# Tuning a Nanobody Against a HEPN Domain Protein

The target is a HEPN domain-containing protein from Methanobacteriaceae.

Target sequence: MDEVTALFNKAKNKLKNSKVLYEHGGYGDSVTLSYYAMFLSAKTLLIKRKCKFGKTHQNLIKEFSRVYVHEDTFDYNIYKYLASTQYLREEVDYNPIDRIDERIAKQKINQAEKFIKESEKFI

Starting nanobody, numbered sequentially: QVQLQESGGGLVQAGGSLRLSCAASGNSYELYVMGWYRQAPGKEREFVAAIIIGDPPFYADSVKGRFTISRDNAKNTVYLQMNSLKPEDTAVYYCASGDIDYWGQGTQVTVSS

Backbone model:
Amino acid sequence: MDEVTALFNKAKNKLKNSKVLYEHGGYGDSVTLSYYAMFLSAKTLLIKRKCKFGKTHQNLIKEFSRVYVHEDTFDYNIYKYLASTQYLREEVDYNPIDRIDERIAKQKINQAEKFIKESEKFI
Amino acid sequence: QVQLQESGGGLVQAGGSLRLSCAASGNSYELYVMGWYRQAPGKEREFVAAIIIGDPPFYADSVKGRFTISRDNAKNTVYLQMNSLKPEDTAVYYCASGDIDYWGQGTQVTVSS
């Protein structure tokens, strides 16, 4: 199994596990796994095109936006889910009060599903 | 709760200009991503432009070079400068924030030929 296929399968597994956590009331952890489903999908696409990207999540996401959204046809309406979910994670980590409820967790699962589906167009 | 109020729509002749404003209030997470969408009669709502804090603006191909989105972070207000307007730009323009879970009531833009 090549690196691209393996990494994309890992992204899909994160989404599967996100749904399991959601079903058991682990809403914060569910959002984290939905984020990683989208992040690993973006990373897979960058690796497929042999793009260089920085080591931080922010630098990877910026390079993904440049290569796939600004310079190609990856749908902005789907890309923004990755950007907003990264920001949500940072807000929750900074503020110790957990604001992730069932509604937000379900929303992020749906967004990660759409992100993986859009990513498949570029595999 | 996010509140979005659009303004600046109206009737303009083709080739003209309008500037839309969207005043927003809400949590920083909900206002991190802001944008403009539009819906013409009988059509689905479509993406126009968006701004994410720290990133270059995003534009639909149909408006690149004619529209400019900008943001005043201190006021949480987003602007859409629309130049070289065409009749096909006629639509209700909606401000949106977050993952498009929050919408304003919209402002009508009508471009006459």
């Amino acid at each position: 199994m090549d690196e691209v296929t393996a990494l994309f399968n890992k992204a899909k597994n994160k989404l599967k596990n996100s749904k399991v956590l959601y079903e058991h009331g682990g809403y914060g952890d569910s959002v984290t796994l939905s984020y990683y489903a989208m992040f690993l999908s973006a990373k897979t696409l960058l690796i497929k095109r042999k793009c260089k990207f920085g080591k931080t999540h922010q630098n990877l996401i910026k390079e993904f936006s440049r290569v796939y959204v600004h310079e190609d046809t990856f749908d902005y309406n789907i890309y923004k889910y990755l950007a907003s979910t990264q920001y949500l994670r940072e807000e929750v980590d900074y503020n110790p009060i957990d604001r992730i409820d069932e509604r937000i967790a379900k929303q992020k699962i749906n967004q990660a599903e759409k992100f993986i589906k859009e990513s498949e167009k570029f595999i | 709760q996010v509140q979005l109020q659009e303004s600046g729509g109206g009737l303009v002749q083709a080739g003209g200009s309008l500037r839309l404003s969207c005043a927003a209030s809400g949590n920083s997470y909900e206002l991190y991503v802001m944008g403009w969408y539009r819906q013409a009669p009988g059509k689905e709502r479509e993406f126009v432009a968006a701004i994410i804090i720290g990133d270059p603006p995003f534009y639909a191909d149909s408006v690149k070079g004619r529209f400019t989105i900008s943001r005043d972070n201190a006021k949480n207000t987003v602007y859409l400068q629309m130049n070289s307007l065409k009749p096909e730009d006629t639509a209700v323009y909606y401000c949106a924030s977050g993952d498009i879970d929050y919408w304003g009531q919209g402002t009508q833009v009508t471009v006459s030929s």

All structures and effects on binding are a computational model's estimates, presumably reasonable but not measured.

## Trial 1

Problem: The starting nanobody is the first template, the best design so far. Its Gly98 in CDR3 grazes target Lys80. What does G98A do?

Solution: It ranks far lower, with no reliable placement on the target. The loop may need glycine's small size or backbone freedom.

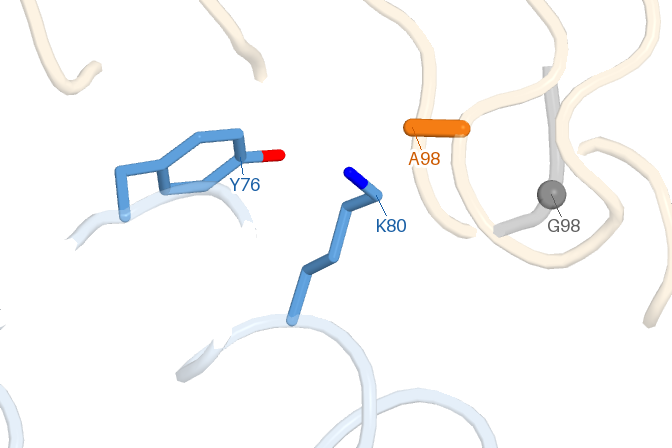
G98A overlaid on the template's pose near target Tyr76 and Lys80, with the old residue gray, the new orange and the target blue. These views use one predicted model apiece and draw its polar contacts as dashes; the discussion ignores those that don't recur across predictions.

## Trial 2

Problem: Binder Tyr32 lies against target Ala83 and Tyr87, Val33 against target Lys80, and Ala50 against target Tyr76. How does Y32R+V33A+A50V fare?

Solution: It is predicted to be very harmful, and its binding mode is uncertain. Lost aromatic packing or crowding at position 50 could contribute.

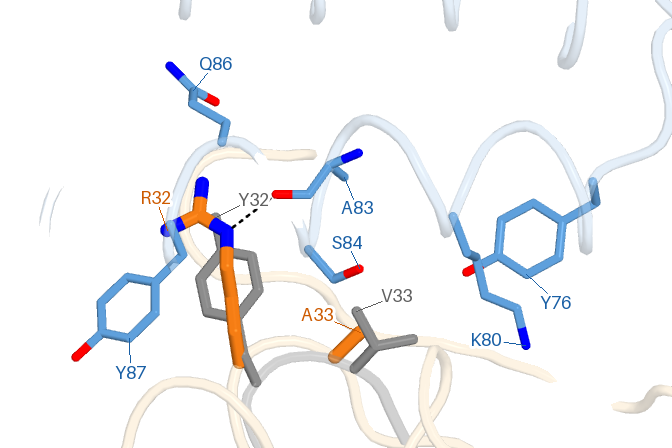
Y32R and V33A near target Lys80, Ala83 and Tyr87.

## Trial 3

Problem: Binder Ser28 hydrogen-bonds to target Glu91, Asp55 skims target Lys62 and Tyr79, and Asp101 has no lasting partner. What follows from S28I+D55F+D101E?

Solution: A much weaker binder is expected, and no convincing complex emerges. Isoleucine lacks serine's hydrogen-bonding hydroxyl, but any of the mutations could be responsible.

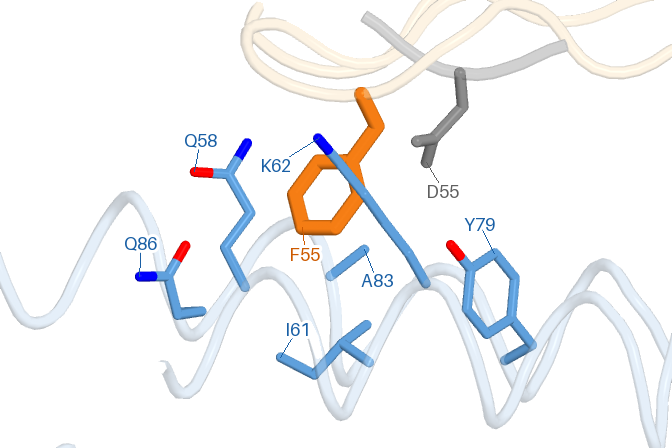
D55F near target Lys62 and Tyr79.

## Trial 4

Problem: Binder Pro57 in CDR2 only brushes target His70. Does P57I matter?

Solution: Yes, it ranks far lower and cannot be placed with confidence. So slight a contact hardly explains this; proline's rigid ring may shape the loop.

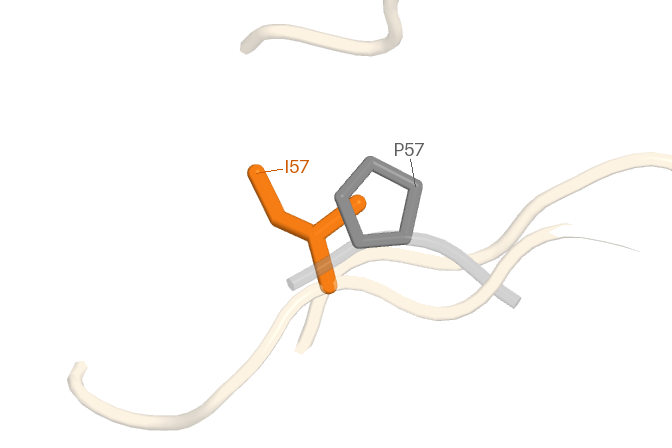
P57I, with no target residue close enough to draw.

## Trial 5

Problem: Binder Phe58 nestles among target Val69, His70, Tyr76 and Tyr79. Ser28 bonds to target Glu91, and binder Asp101 is unpaired. What about S28I+F58K+D101E?

Solution: It is predicted to weaken binding greatly, leaving the interface unresolved. Lysine probably suits this largely aromatic patch poorly, though the mutations shared with trial 3 are also suspects.

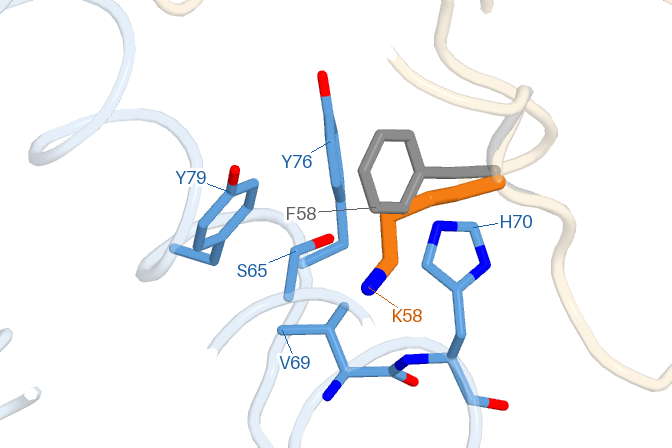
F58K overlaid on the template's pose among target Val69, His70, Tyr76 and Tyr79.

## Trial 6

Problem: Binder Ile100 in CDR3 makes no consistent contact. What does I100N change?

Solution: It ranks higher and becomes the template. Asn100 hydrogen-bonds to target Lys80, and binder Tyr32 gains contact with target Ser84. A polar amide probably suits the charged lysine better than a hydrocarbon does.

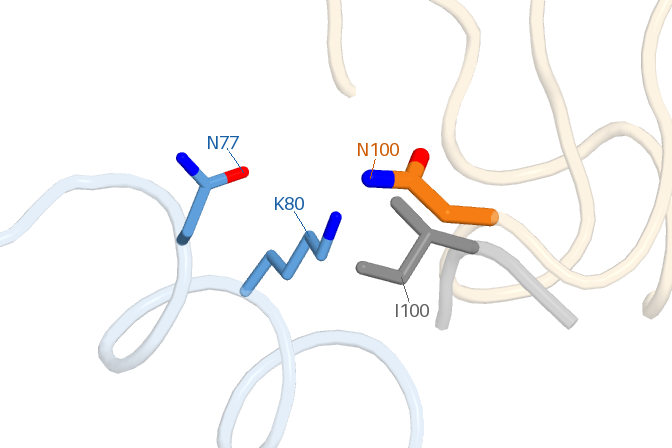
I100N near target Asn77 and Lys80.

## Trial 7

Problem: Binder Tyr29 in CDR1 rests against target Ser84, Tyr87 and Leu88 and hydrogen-bonds to target Lys108. Ala50 meets target Tyr76, and Pro57 now makes a backbone hydrogen bond with target His70. How does Y29S+A50R+P57T compare?

Solution: It ranks far lower, without a trustworthy binding mode. A lost ring, a bulky charge at position 50 and a looser CDR2 are all plausible causes.

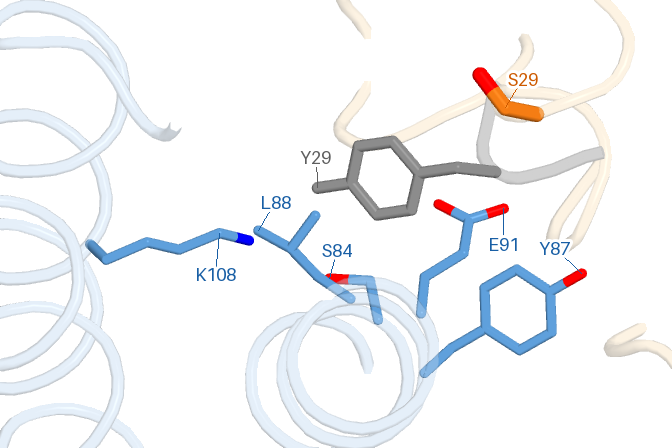
Y29S overlaid on the template's pose near target Tyr87, Leu88 and Lys108.

## Trial 8

Problem: Binder Pro56 in CDR2 leans on target His70. What is the effect of P56R?

Solution: The mutation is predicted to be very harmful. Arg56 keeps that contact, and binder Glu30 gains a salt bridge to target Arg103. However, Ser28 loses packing against target Tyr87, while binder Tyr37 loses its hydrogen bond to target Lys80 and Ile52 its packing there. These scattered changes suggest that the nanobody shifts.

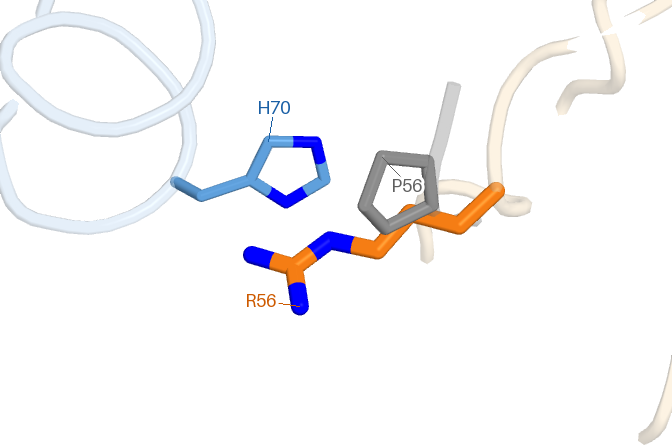
P56R beside target His70.

## Trial 9

Problem: Binder Tyr32 contacts target Ala83, Ser84 and Tyr87, Asp55 hydrogen-bonds to target Tyr79, and Pro56 meets target His70. How does Y32F+D55E+P56R fare?

Solution: It is predicted to strengthen binding, and all three mutations join I100N in the template. Phe32 and Arg56 keep the old contacts. Glu55 retains its bond, lies against target Tyr79 and adds a hydrogen bond to target Ser65, plausibly through its longer reach. Since P56R alone ranks far lower, one or both companions apparently compensate.

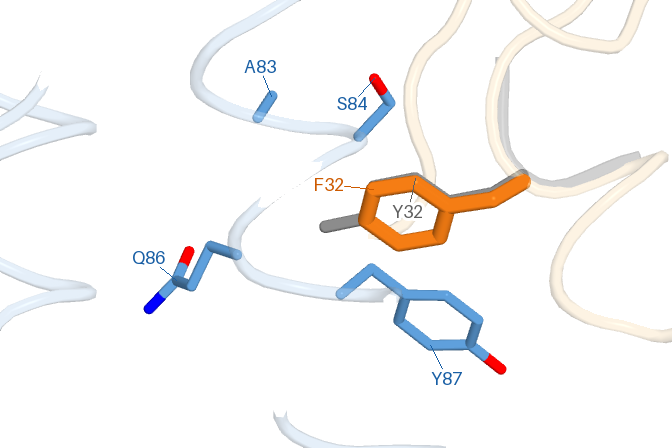
Y32F near target Ala83, Ser84 and Tyr87.

## Trial 10

Problem: Binder Tyr29 still spans target Ser84, Tyr87, Leu88 and Lys108. What does Y29L do?

Solution: It is expected to give a much weaker binder. Leu29 touches only target Tyr87 and Glu91. Binder Ser28 also loses target Tyr87, and Phe32 loses target Ala83. Hydrophobicity alone seems unable to replace tyrosine's ring and hydroxyl.

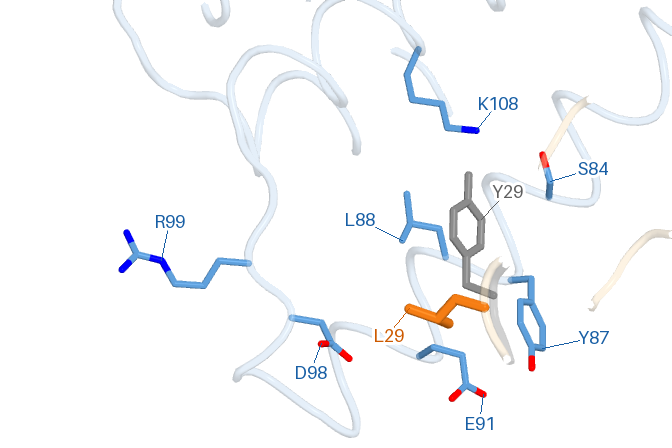
Y29L near target Tyr87, Leu88, Glu91 and Lys108.

## Trial 11

Problem: Binder Asp99 touches target Tyr81, hydrogen-bonds to target Ser84 and Gln111, and forms a salt bridge with target Lys108. Binder Tyr29 bonds to the same lysine, and Pro57 grazes target His70. What about Y29M+P57A+D99H?

Solution: The variant ranks far lower, and its placement is uncertain. Removing the negative charge probably disrupts this polar network, although the other mutations may share the blame.

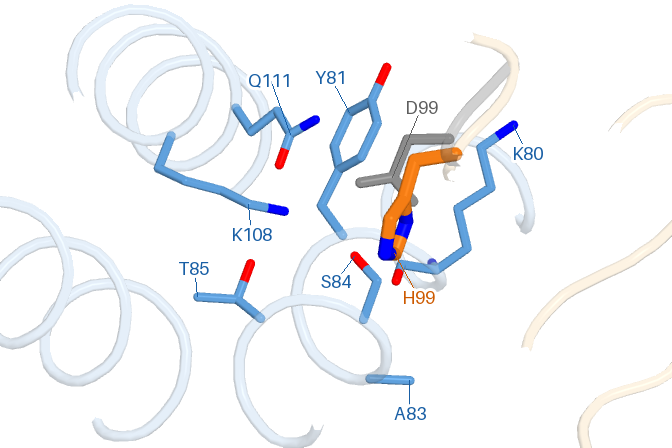
D99H overlaid on the template's pose near target Tyr81, Ser84, Lys108 and Gln111.

## Trial 12

Problem: Binder Tyr29 contacts target Ser84, Tyr87, Leu88 and Lys108, Arg56 meets target His70, and Asn100 bonds to target Lys80. What follows from Y29W+R56E+N100Y?

Solution: Together they are predicted to weaken binding sharply. Trp29 keeps only target Tyr87 and Leu88, Glu56 has no stable partner, and Tyr100 merely rests against target Lys80. Binder Tyr37 also loses its bond to that lysine. Added bulk apparently cannot offset the missing hydrogen bonds.

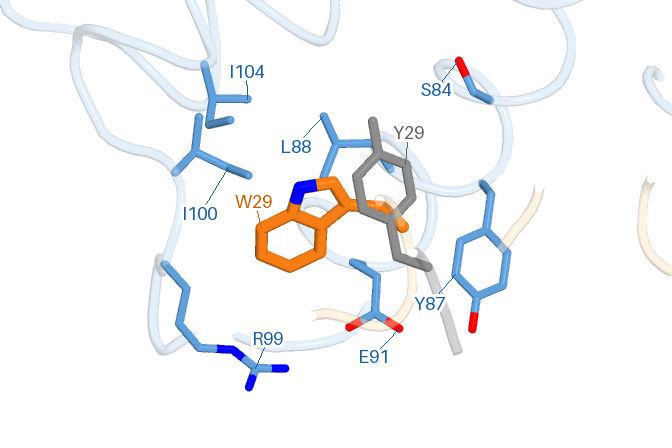
Y29W near target Ser84, Tyr87 and Leu88.

## Trial 13

Problem: Binder Phe32 in CDR1 covers target Ala83, Ser84 and Tyr87. How does F32V compare?

Solution: It ranks far lower. Val32 reaches only target Tyr87. Binder Tyr29 loses target Ser84 and Lys108, and Ser28 loses its hydrogen bond to target Tyr87. The ring probably braces its CDR1 neighbors against the helix.

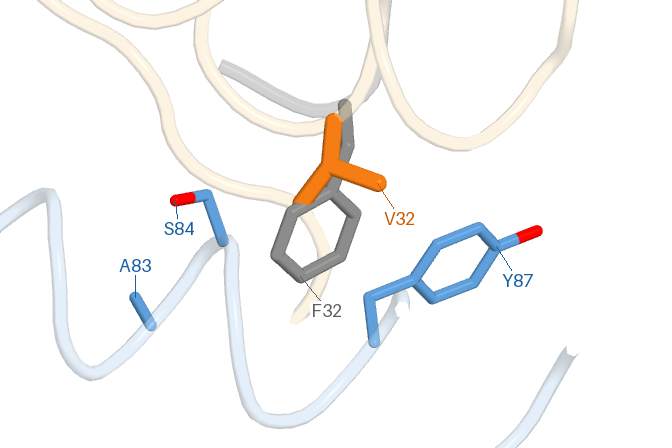
F32V near target Ala83, Ser84 and Tyr87.

## Trial 14

Problem: Binder Ile52 in CDR2 fits against target Tyr79, Lys80 and Ala83. What does I52M do?

Solution: It is predicted to be very harmful. Met52 keeps those contacts and adds target Tyr76, and binder Glu30 pairs with target Arg103. Yet binder Phe58 loses target Ser65 and Tyr79, so the longer methionine may displace that ring.

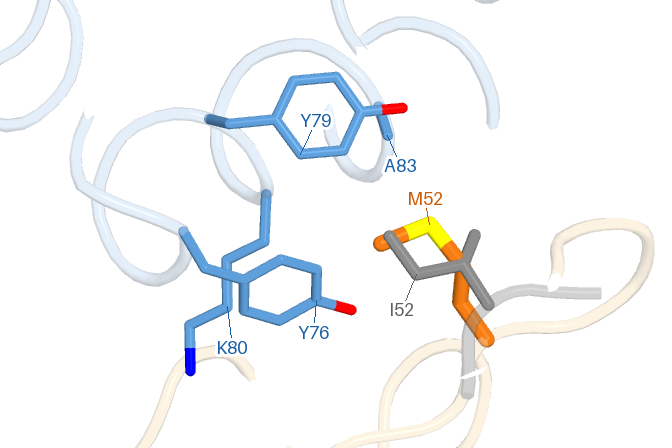
I52M among target Tyr76, Tyr79, Lys80 and Ala83.

## Trial 15

Problem: Binder Ser28 hydrogen-bonds to target Tyr87 and Glu91, Tyr29 links target Ser84, Tyr87, Leu88 and Lys108, and Val33 meets target Lys80. How does S28Y+Y29R+V33T fare?

Solution: A weaker binder is expected. Arg29 forms salt bridges with target Glu91 and Asp98, and binder Asn100 gains a bond to target Asn77. But Arg29 misses target Ser84 and Lys108, Tyr28 has no lasting contact, and Thr33 only skims the surface. The gains may partly offset these losses.

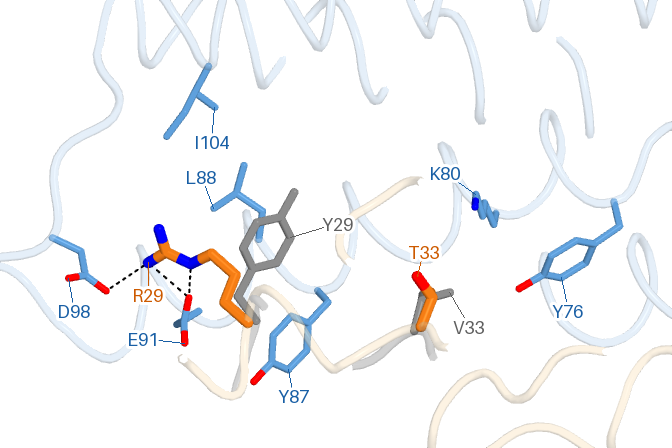
Y29R and V33T near target Lys80, Tyr87, Glu91 and Asp98.

## Trial 16

Problem: Binder Tyr29 and Phe32 both touch target Ser84 and Tyr87, and Asp101 now hydrogen-bonds to target Gln107. What about Y29G+F32Y+D101S?

Solution: It ranks far lower, with no dependable complex. Earlier templates accommodate Tyr32, so losing the Tyr29 side chain is a likelier cause, perhaps alongside D101S.

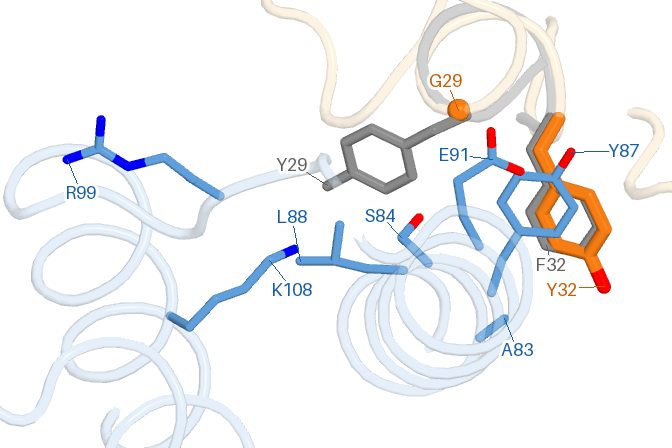
F32Y and Y29G near target Ser84, Tyr87, Leu88 and Lys108.

## What the target wants

The best design, from trial 9, carries Y32F+D55E+P56R+I100N. It ranks far higher than the start and has a confidently predicted interface.

Final sequence: QVQLQESGGGLVQAGGSLRLSCAASGNSYELFVMGWYRQAPGKEREFVAAIIIGERPFYADSVKGRFTISRDNAKNTVYLQMNSLKPEDTAVYYCASGDNDYWGQGTQVTVSS

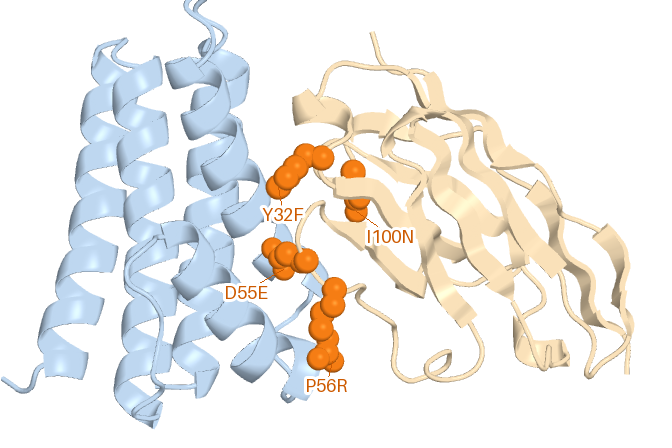
The final complex, with the target pale blue, the binder pale orange and mutated side chains as orange spheres.

The predictions favor aromatic rings against the target's helices: binder Tyr29 and Phe32 around target Tyr87, and binder Phe58 by target Tyr76 and Tyr79, with isoleucine preferred to methionine at nearby position 52. They also favor matched polar groups: Asp99 for target Lys108, Asn100 for target Lys80, Ser28 for target Glu91, and Glu55 for target Ser65 and Tyr79. Of these polar choices, only Asn100 is tested alone.

They disfavor shrinking the CDR1 rings, replacing binder Gly98 or Pro57 despite their sparse contacts, and introducing Arg56 by itself. New contacts appear most useful when the existing ones survive.